# Side-chain substitutions in a nanobody against a Corynebacterium DUF3168 protein

A surface that mixes carboxylates with hydrocarbon poses a chemical problem: covering its nonpolar groups also draws water away from charges that need partners. The site studied here, on a DUF3168 domain-containing protein from Corynebacterium, was such a surface, formed by acid-rich helices and adjoining loops. All structures and effects on binding described below came from structure prediction, not from laboratory measurement.

Target sequence: MTTAQQIVMAVLRDNVTVPVVHKVPRPRPDLFVRVDQAAPRRTTPVTDMTTVFIQVYGPTLDDAVDLIDVIRERCFDLDVLDDRVLGWSEDSGPVDFPDPDIPDVTRWQFIGTLTQALL

Starting nanobody (VHH) sequence: QVQLVESGGGLVQPGGSLRLSCAASGFTLSRYMMIWVRQAPGKGPEWIAYIFRSGFFDRDDSTKGRFTISRDNAKNTLYLQMTSLKPEDTALYYCARRRGGRGGYDYRGPGTQVTVSS

A model of the two together, with the target as the first chain:
Amino acid sequence: MTTAQQIVMAVLRDNVTVPVVHKVPRPRPDLFVRVDQAAPRRTTPVTDMTTVFIQVYGPTLDDAVDLIDVIRERCFDLDVLDDRVLGWSEDSGPVDFPDPDIPDVTRWQFIGTLTQALL
Amino acid sequence: QVQLVESGGGLVQPGGSLRLSCAASGFTLSRYMMIWVRQAPGKGPEWIAYIFRSGFFDRDDSTKGRFTISRDNAKNTLYLQMTSLKPEDTALYYCARRRGGRGGYDYRGPGTQVTVSS
């Protein structure tokens, strides 16, 4: 089984060179992408729909906005970039999402739903 | 008046190299994220490389590291260095100023044709 999170991370790693992670690395990079997910919902015997949370961390507002802009565009192409993806729909566009544990770093988030084929 | 003008395209043999240029006028390149886009006949536009306002750059892995974007702020000029060219790289190549939205930009150049054939 490959999770929605794992699919999104694999596609993003092939399309950007910044780190794409599920947990904040130590030491923390200046620019990186974090991917998380909610529990999948089985919509048919062979499909899941999963909410995916995508966060970008950058040293400035401009860096975070530029990075999330690129990541968001790649997400809209997920069904072209990976055969397991039947669709991507955006639930919430990019918004400032501060991390209270690291106030000096800019963090932005967007949220989408991945529709995944389960061979 | 915002203008983007590409140059450096042409006919090249497989395995060859080209350097595309995009001369910008009417705005400062480093204040915007800039992209190189290509479009082959009968296909949709494809983002192939981008450069951030800060100067950080990356590429779509579809070119497998063969293309490199760069920027000369003193000349207000964007570049695309292309190597190991293949017939599937045949397309119209243009630079664009990123605005936002799905595949969106507010300005692009007319493009320069790259044709890779024997």

Residues were numbered sequentially along each chain, not by an antibody scheme. The binder met the target through its three complementarity-determining regions (CDRs) and nearby framework. Each variant carried one binder substitution and was compared with the running best, initially the starting design.

## Tyr50→Ile

Binder Tyr50, in CDR2, rested against target Val70. Predicted affinity fell when isoleucine replaced it, and tyrosine was retained. The variant could not be placed reliably on the target; a short, branched side chain may have failed to fill the space left by the ring.

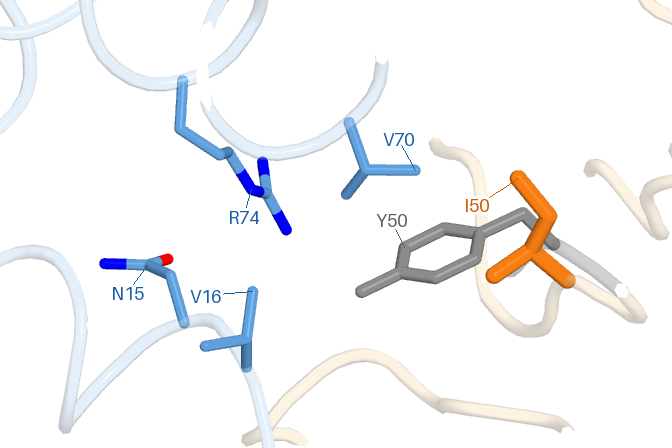
Tyr50→Ile, with the old side chain in gray, the new one in orange, and target Asn15, Val16, Val70 and Arg74 in blue. In every panel, a dashed line is a polar contact in that particular model; a bond that most other predictions lack is treated as absent in the text.

## Tyr50→Gln

Glutamine was next substituted for the same ring beside target Val70. The model suggested that this hindered recognition, so tyrosine again stayed. No dependable binding geometry emerged, but a flexible, polar amide was plausibly a poor partner for valine.

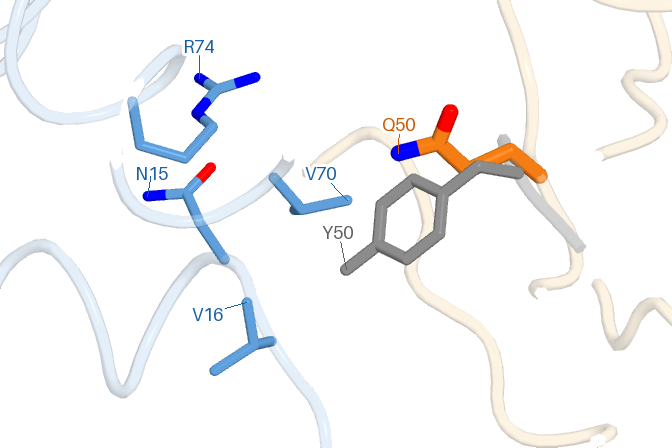
Tyr50→Gln beside target Asn15, Val16, Val70 and Arg74.

## Met33→Arg

In CDR1, binder Met33 lay against target Asp66 and Val70. With arginine there, the binder was expected to grip far more loosely than the running best, and the variant was dropped. Its contacts were uncertain. Despite the nearby acids, burying a charge against valine may have been too costly.

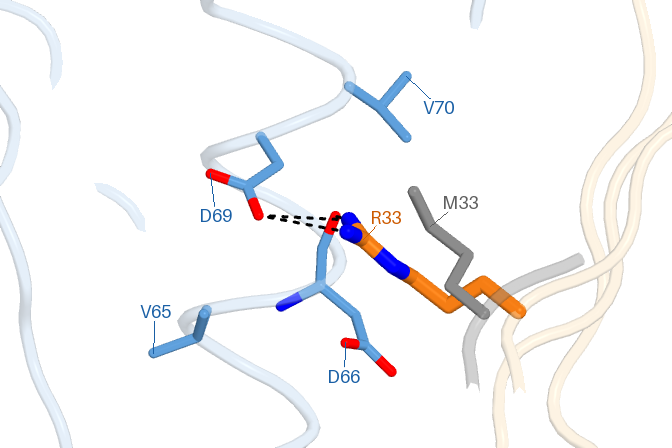
Met33→Arg beside target Val65, Asp66, Asp69 and Val70.

## Phe52→Trp

Binder Phe52, in CDR2, touched Asp66 and Leu67 on a target helix. Computed affinity dropped sharply with tryptophan, which was rejected. The model found no convincing arrangement for the complex, possibly because the larger indole did not fit.

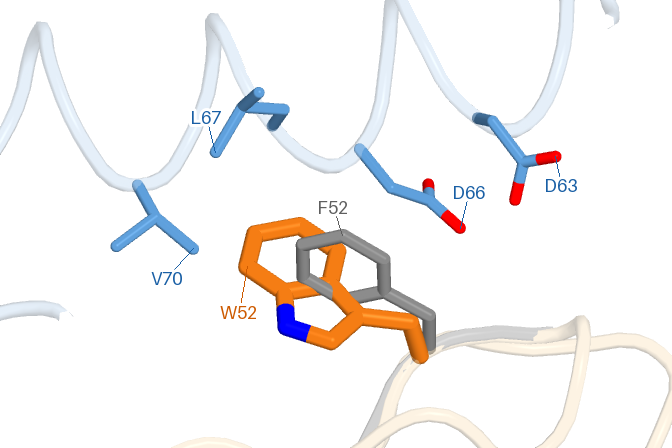
Phe52→Trp, overlaid on the earlier design's pose, with target Asp63, Asp66, Leu67 and Val70.

## Arg59→Trp

Binder Arg59, in CDR2, only grazed target Asn15. The model suggested that tryptophan left recognition essentially unaffected, and it was not adopted. The indole leaned on target Thr17, while binder Trp47 and Arg98 lost their packing against target Glu73 and Asp69, respectively. The gain and losses may have cancelled.

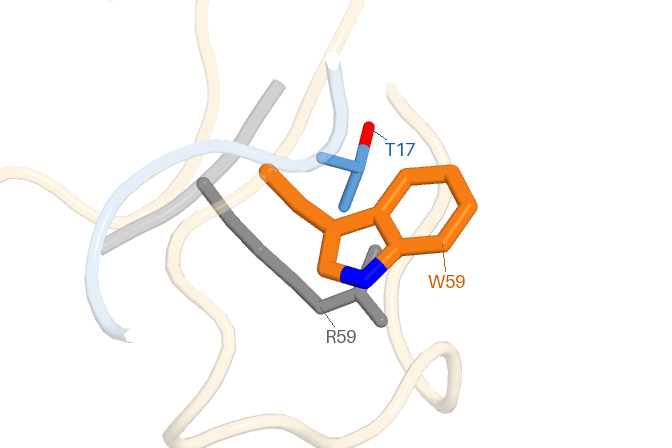
Arg59→Trp beside target Thr17.

## Arg53→Val

Binder Arg53, in CDR2, lay along target Asp62, formed salt bridges with Asp62 and Asp66, and hydrogen-bonded to Asp66 through its backbone. Once valine was introduced, the predicted grip was far looser, so arginine stayed. The new interface was unresolved, but valine could not have supplied the salt bridges, which probably accounted for the loss.

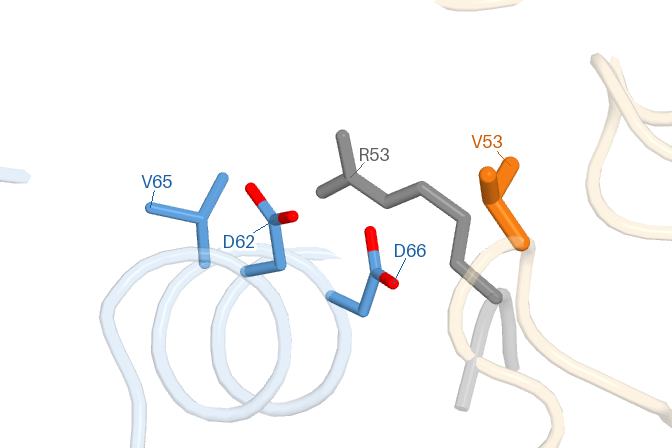
Arg53→Val beside target Asp62, Val65 and Asp66.

## Tyr50→Trp

Binder Tyr50, still resting on target Val70, was exchanged for tryptophan. Predicted affinity improved, and this variant became the running best. Trp50 kept the Val70 contact and also reached target Val16 and Arg74. Together with the isoleucine and glutamine results, this suggested that a broad aromatic face suited the space between loop and helix.

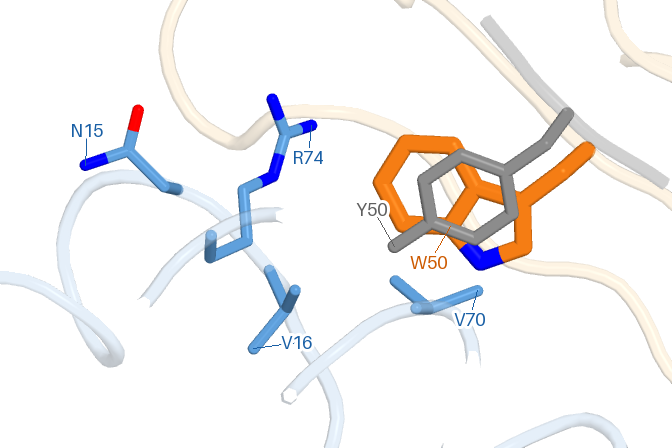
Tyr50→Trp beside target Asn15, Val16, Val70 and Arg74.

## Arg102→His

In the Trp50 design, binder Arg102 of CDR3 formed salt bridges with target Glu73 and Asp77 and leaned on Phe76. Histidine had little effect on modelled recognition and was not carried forward. It hydrogen-bonded to both acids and lay against Glu73 and Phe76, which may have compensated for the missing ion pairs.

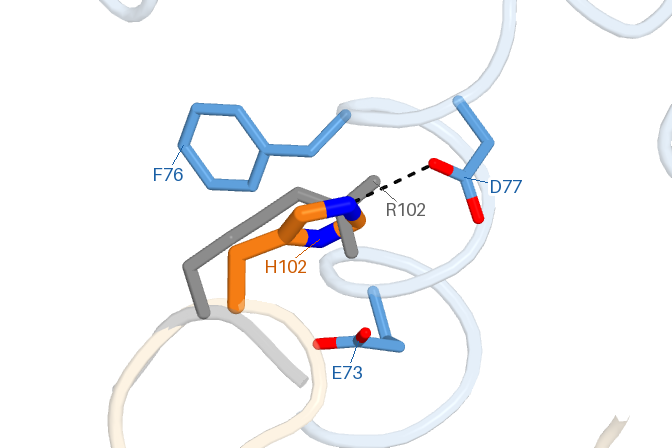
Arg102→His beside target Glu73, Phe76 and Asp77.

## Arg102→Ile

Isoleucine then replaced the same arginine next to target Glu73, Phe76 and Asp77. The variant was expected to hold about as tightly as the running best, which stood. Ile102 made no persistent contact, and the backbone of binder Gly103 lost its hydrogen bond to target Glu73. The contacts did not explain this tolerance, although it hinted that position 102 contributed little in this design.

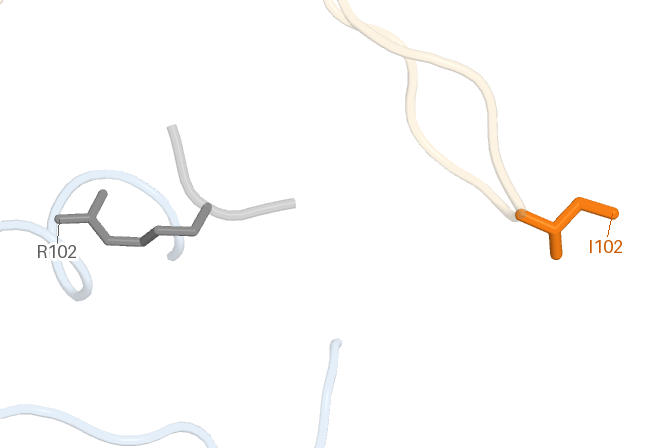
Arg102→Ile, with the old binder overlaid on the new pose and no target residue near enough to be drawn.

## Gly103→Arg

Binder Gly103, in CDR3, engaged target Glu73 through a backbone hydrogen bond. Computed affinity rose with arginine, which joined Trp50 in the running best. The backbone bond survived, and the new side chain formed a salt bridge with target Asp77. The benefit probably came from adding a complementary charge where there had been no side chain.

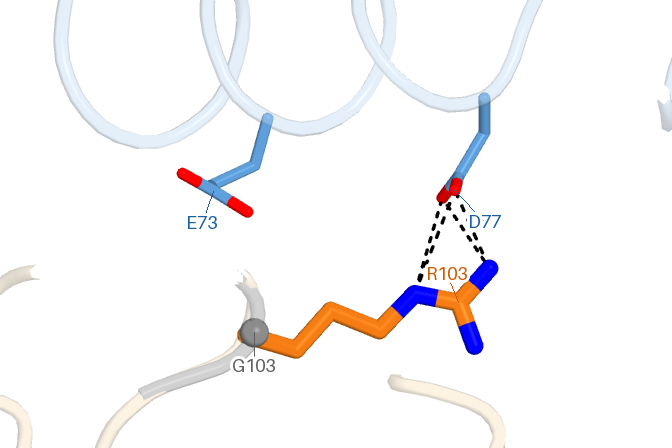
Gly103→Arg beside target Glu73 and Asp77.

## Arg102→Leu

Alongside Arg103, binder Arg102 still paired with target Glu73 and Asp77 and touched Phe76. The model indicated that leucine hindered recognition, so arginine was kept. Leu102 retained only the Phe76 contact, while binder Arg103 gained a salt bridge to Glu73. Lost charge alone was an insufficient explanation, since isoleucine had been tolerated; leucine's shape or the new neighbour may have mattered.

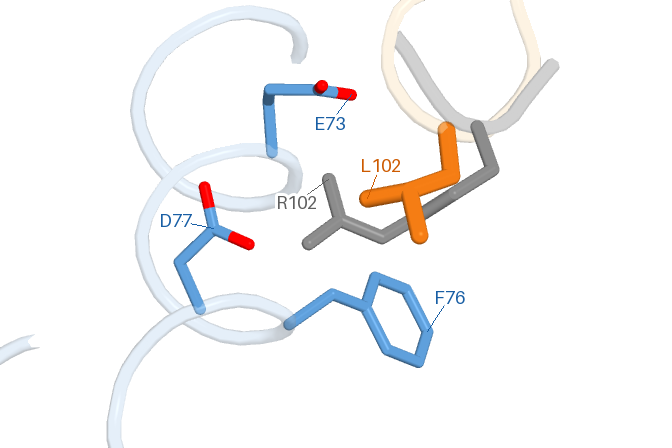
Arg102→Leu beside target Glu73, Phe76 and Asp77.

## Asp58→Ile

Binder Asp58, in CDR2, sat against target Thr17 and hydrogen-bonded to its side chain and to the backbone of Thr17 and Val18. With isoleucine in place, the binder was predicted to grip more tightly, and it became the running best.

Ile58 gave up those bonds and settled against target Val16. Elsewhere, binder Met33 reached target Asp69, binder Phe56 exchanged target Val18 for Asp30 and Pro59, and binder Trp50 lost target Arg74. Burying hydrocarbon was perhaps more favorable than desolvating a carboxylate, even a hydrogen-bonded one, although the wider rearrangement may also have contributed.

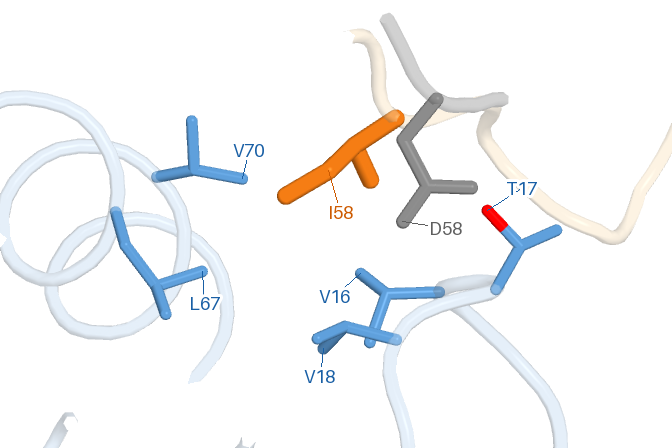
Asp58→Ile beside target Val16, Thr17, Val18, Leu67 and Val70.

## Arg53→His

In the Ile58 design, binder Arg53 still bridged target Asp62 and Asp66. Predicted affinity was greatly reduced by histidine, which was discarded. His53 hydrogen-bonded to Asp66 through both backbone and side chain but no longer reached Asp62. Binder Arg102 also lost its salt bridges, while Arg103 gained one to target Glu73. A short, largely neutral ring apparently could not serve both aspartates.

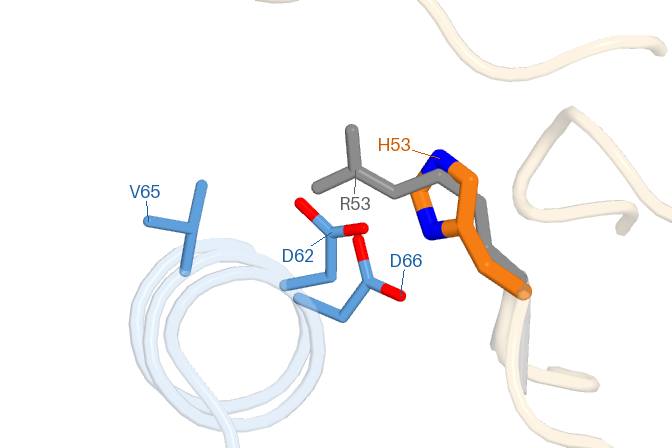
Arg53→His beside target Asp62, Val65 and Asp66.

## Arg53→Lys

Lysine, also a cation, was substituted for the arginine paired with target Asp62 and Asp66. The model suggested severely impaired recognition, and Arg53 remained. No trustworthy placement was obtained. Positive charge alone seemed inadequate, perhaps because an ammonium group lacks the reach and planar array of hydrogen-bond donors that guanidinium offers.

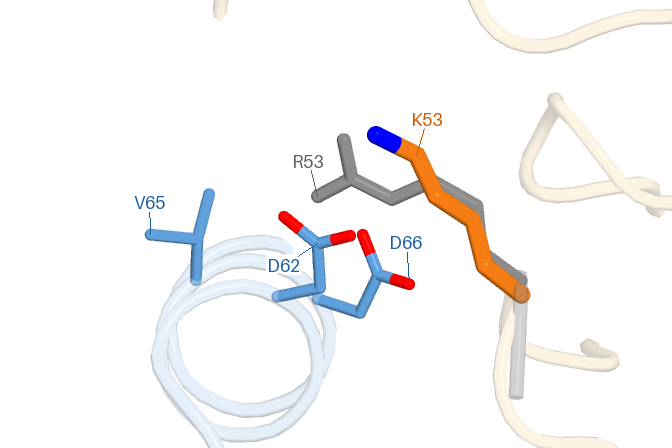
Arg53→Lys, overlaid on the earlier design's pose, with target Asp62, Val65 and Asp66.

## Arg53→Gln

Glutamine placed an amide where binder Arg53 had met target Asp62 and Asp66. The expected grip was much looser than that of the running best, which was retained. The binding mode was left in doubt, but a shorter, neutral donor presumably could not replace the ion pairs.

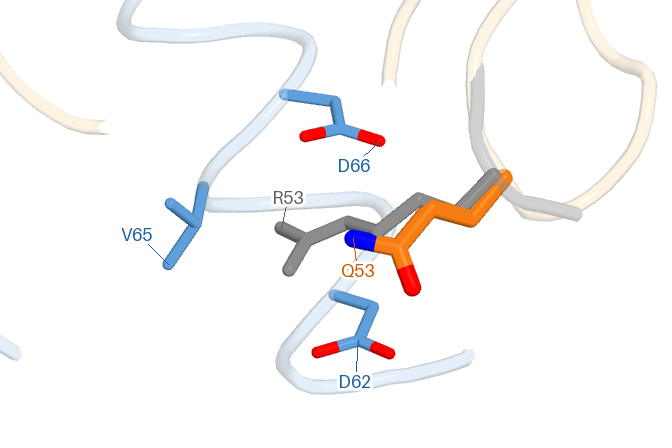
Arg53→Gln, overlaid on the earlier design's pose, with target Asp62, Val65 and Asp66.

## Arg53→Val in the Ile58 design

Valine again replaced the arginine spanning target Asp62 and Asp66, now in a binder carrying Trp50, Ile58 and Arg103. Computed affinity fell steeply, and the variant was set aside. As before, the complex was poorly defined. The accumulated substitutions apparently could not compensate for the absence of Arg53.

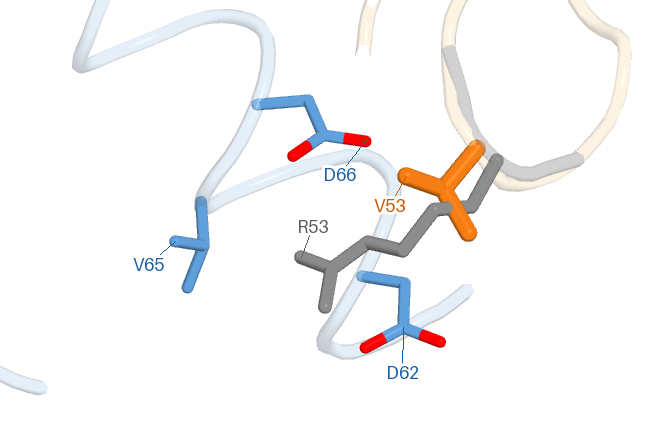
Arg53→Val beside target Asp62, Val65 and Asp66.

## Phe52→Tyr

Binder Phe52 by now touched target Leu31 as well as Asp66 and Leu67. According to the model, tyrosine strongly hindered recognition, so phenylalanine stayed. New contacts could not be assigned with confidence. The added hydroxyl may have been crowded, or buried without a partner among the leucines.

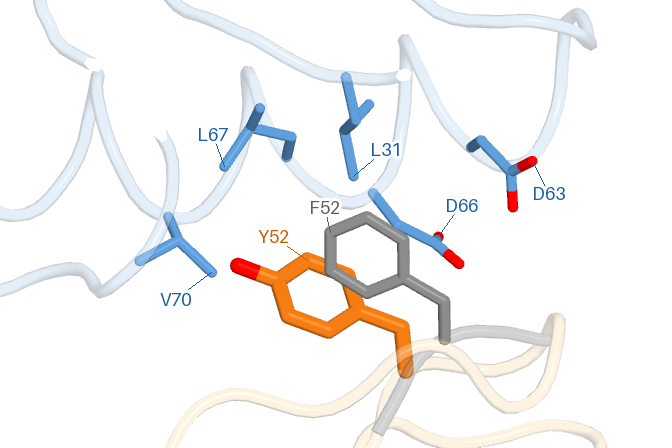
Phe52→Tyr beside target Leu31, Asp63, Asp66, Leu67 and Val70.

## Phe52→Leu

Leucine replaced the same ring against target Leu31, Asp66 and Leu67. The binder was predicted to hold about as tightly as the running best, which was kept. Leu52 touched only Asp66, and binder Asp61 lost a main-chain hydrogen bond with target Asn15. Set beside tryptophan and tyrosine, this implied that the position accepted a smaller nonpolar group more readily than a larger side chain.

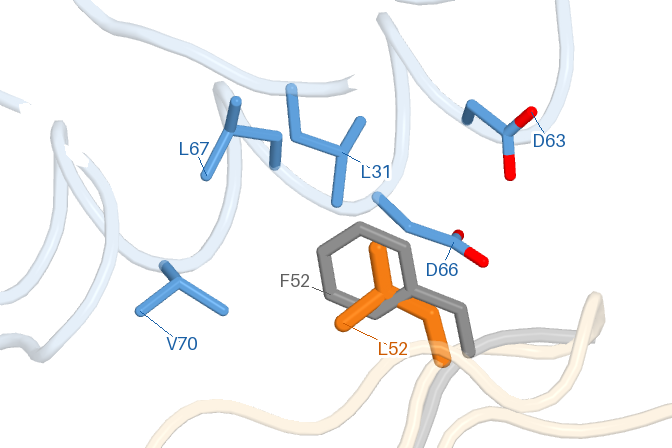
Phe52→Leu beside target Leu31, Asp63, Asp66, Leu67 and Val70.

## The design carrying Tyr50→Trp, Asp58→Ile and Gly103→Arg

The best design overall combined these three substitutions. It ranked far above the start in predicted binding, although its modelled interface was only moderately certain.

Final sequence: QVQLVESGGGLVQPGGSLRLSCAASGFTLSRYMMIWVRQAPGKGPEWIAWIFRSGFFIRDDSTKGRFTISRDNAKNTLYLQMTSLKPEDTALYYCARRRGGRRGYDYRGPGTQVTVSS

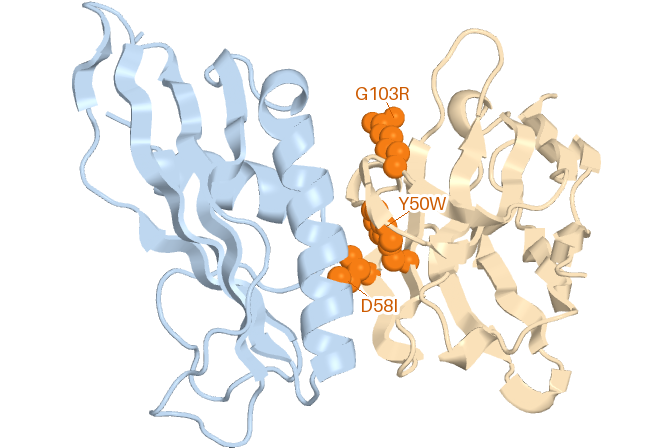
The whole final complex, with the target in pale blue, the binder in pale orange and side chains differing from the start as orange spheres.

For the target's acids, the predictions favored well-placed arginines. The strictest requirement was binder Arg53 opposite target Asp62 and Asp66, where every replacement tried, even lysine, was heavily penalized. Binder Arg103 was preferred to glycine beside target Asp77. Arg102 was more forgiving, at least before Arg103 was present, but nothing tried surpassed it.

For the nonpolar patches, the predictions favored hydrophobic groups of suitable size: binder tryptophan at 50 against target Val70, isoleucine at 58 against target Val16, and phenylalanine or leucine at 52. Binder Ser54, Phe56, Asp60, Asp61 and Arg98 also made contacts but were never varied, and tryptophan at 59 offered no advantage. The models argued against smaller, nonaromatic residues at 50, anything larger than phenylalanine at 52, and arginine in place of Met33. Even on this acidic surface, added positive charge appeared useful only where it could meet a carboxylate without disturbing nonpolar packing.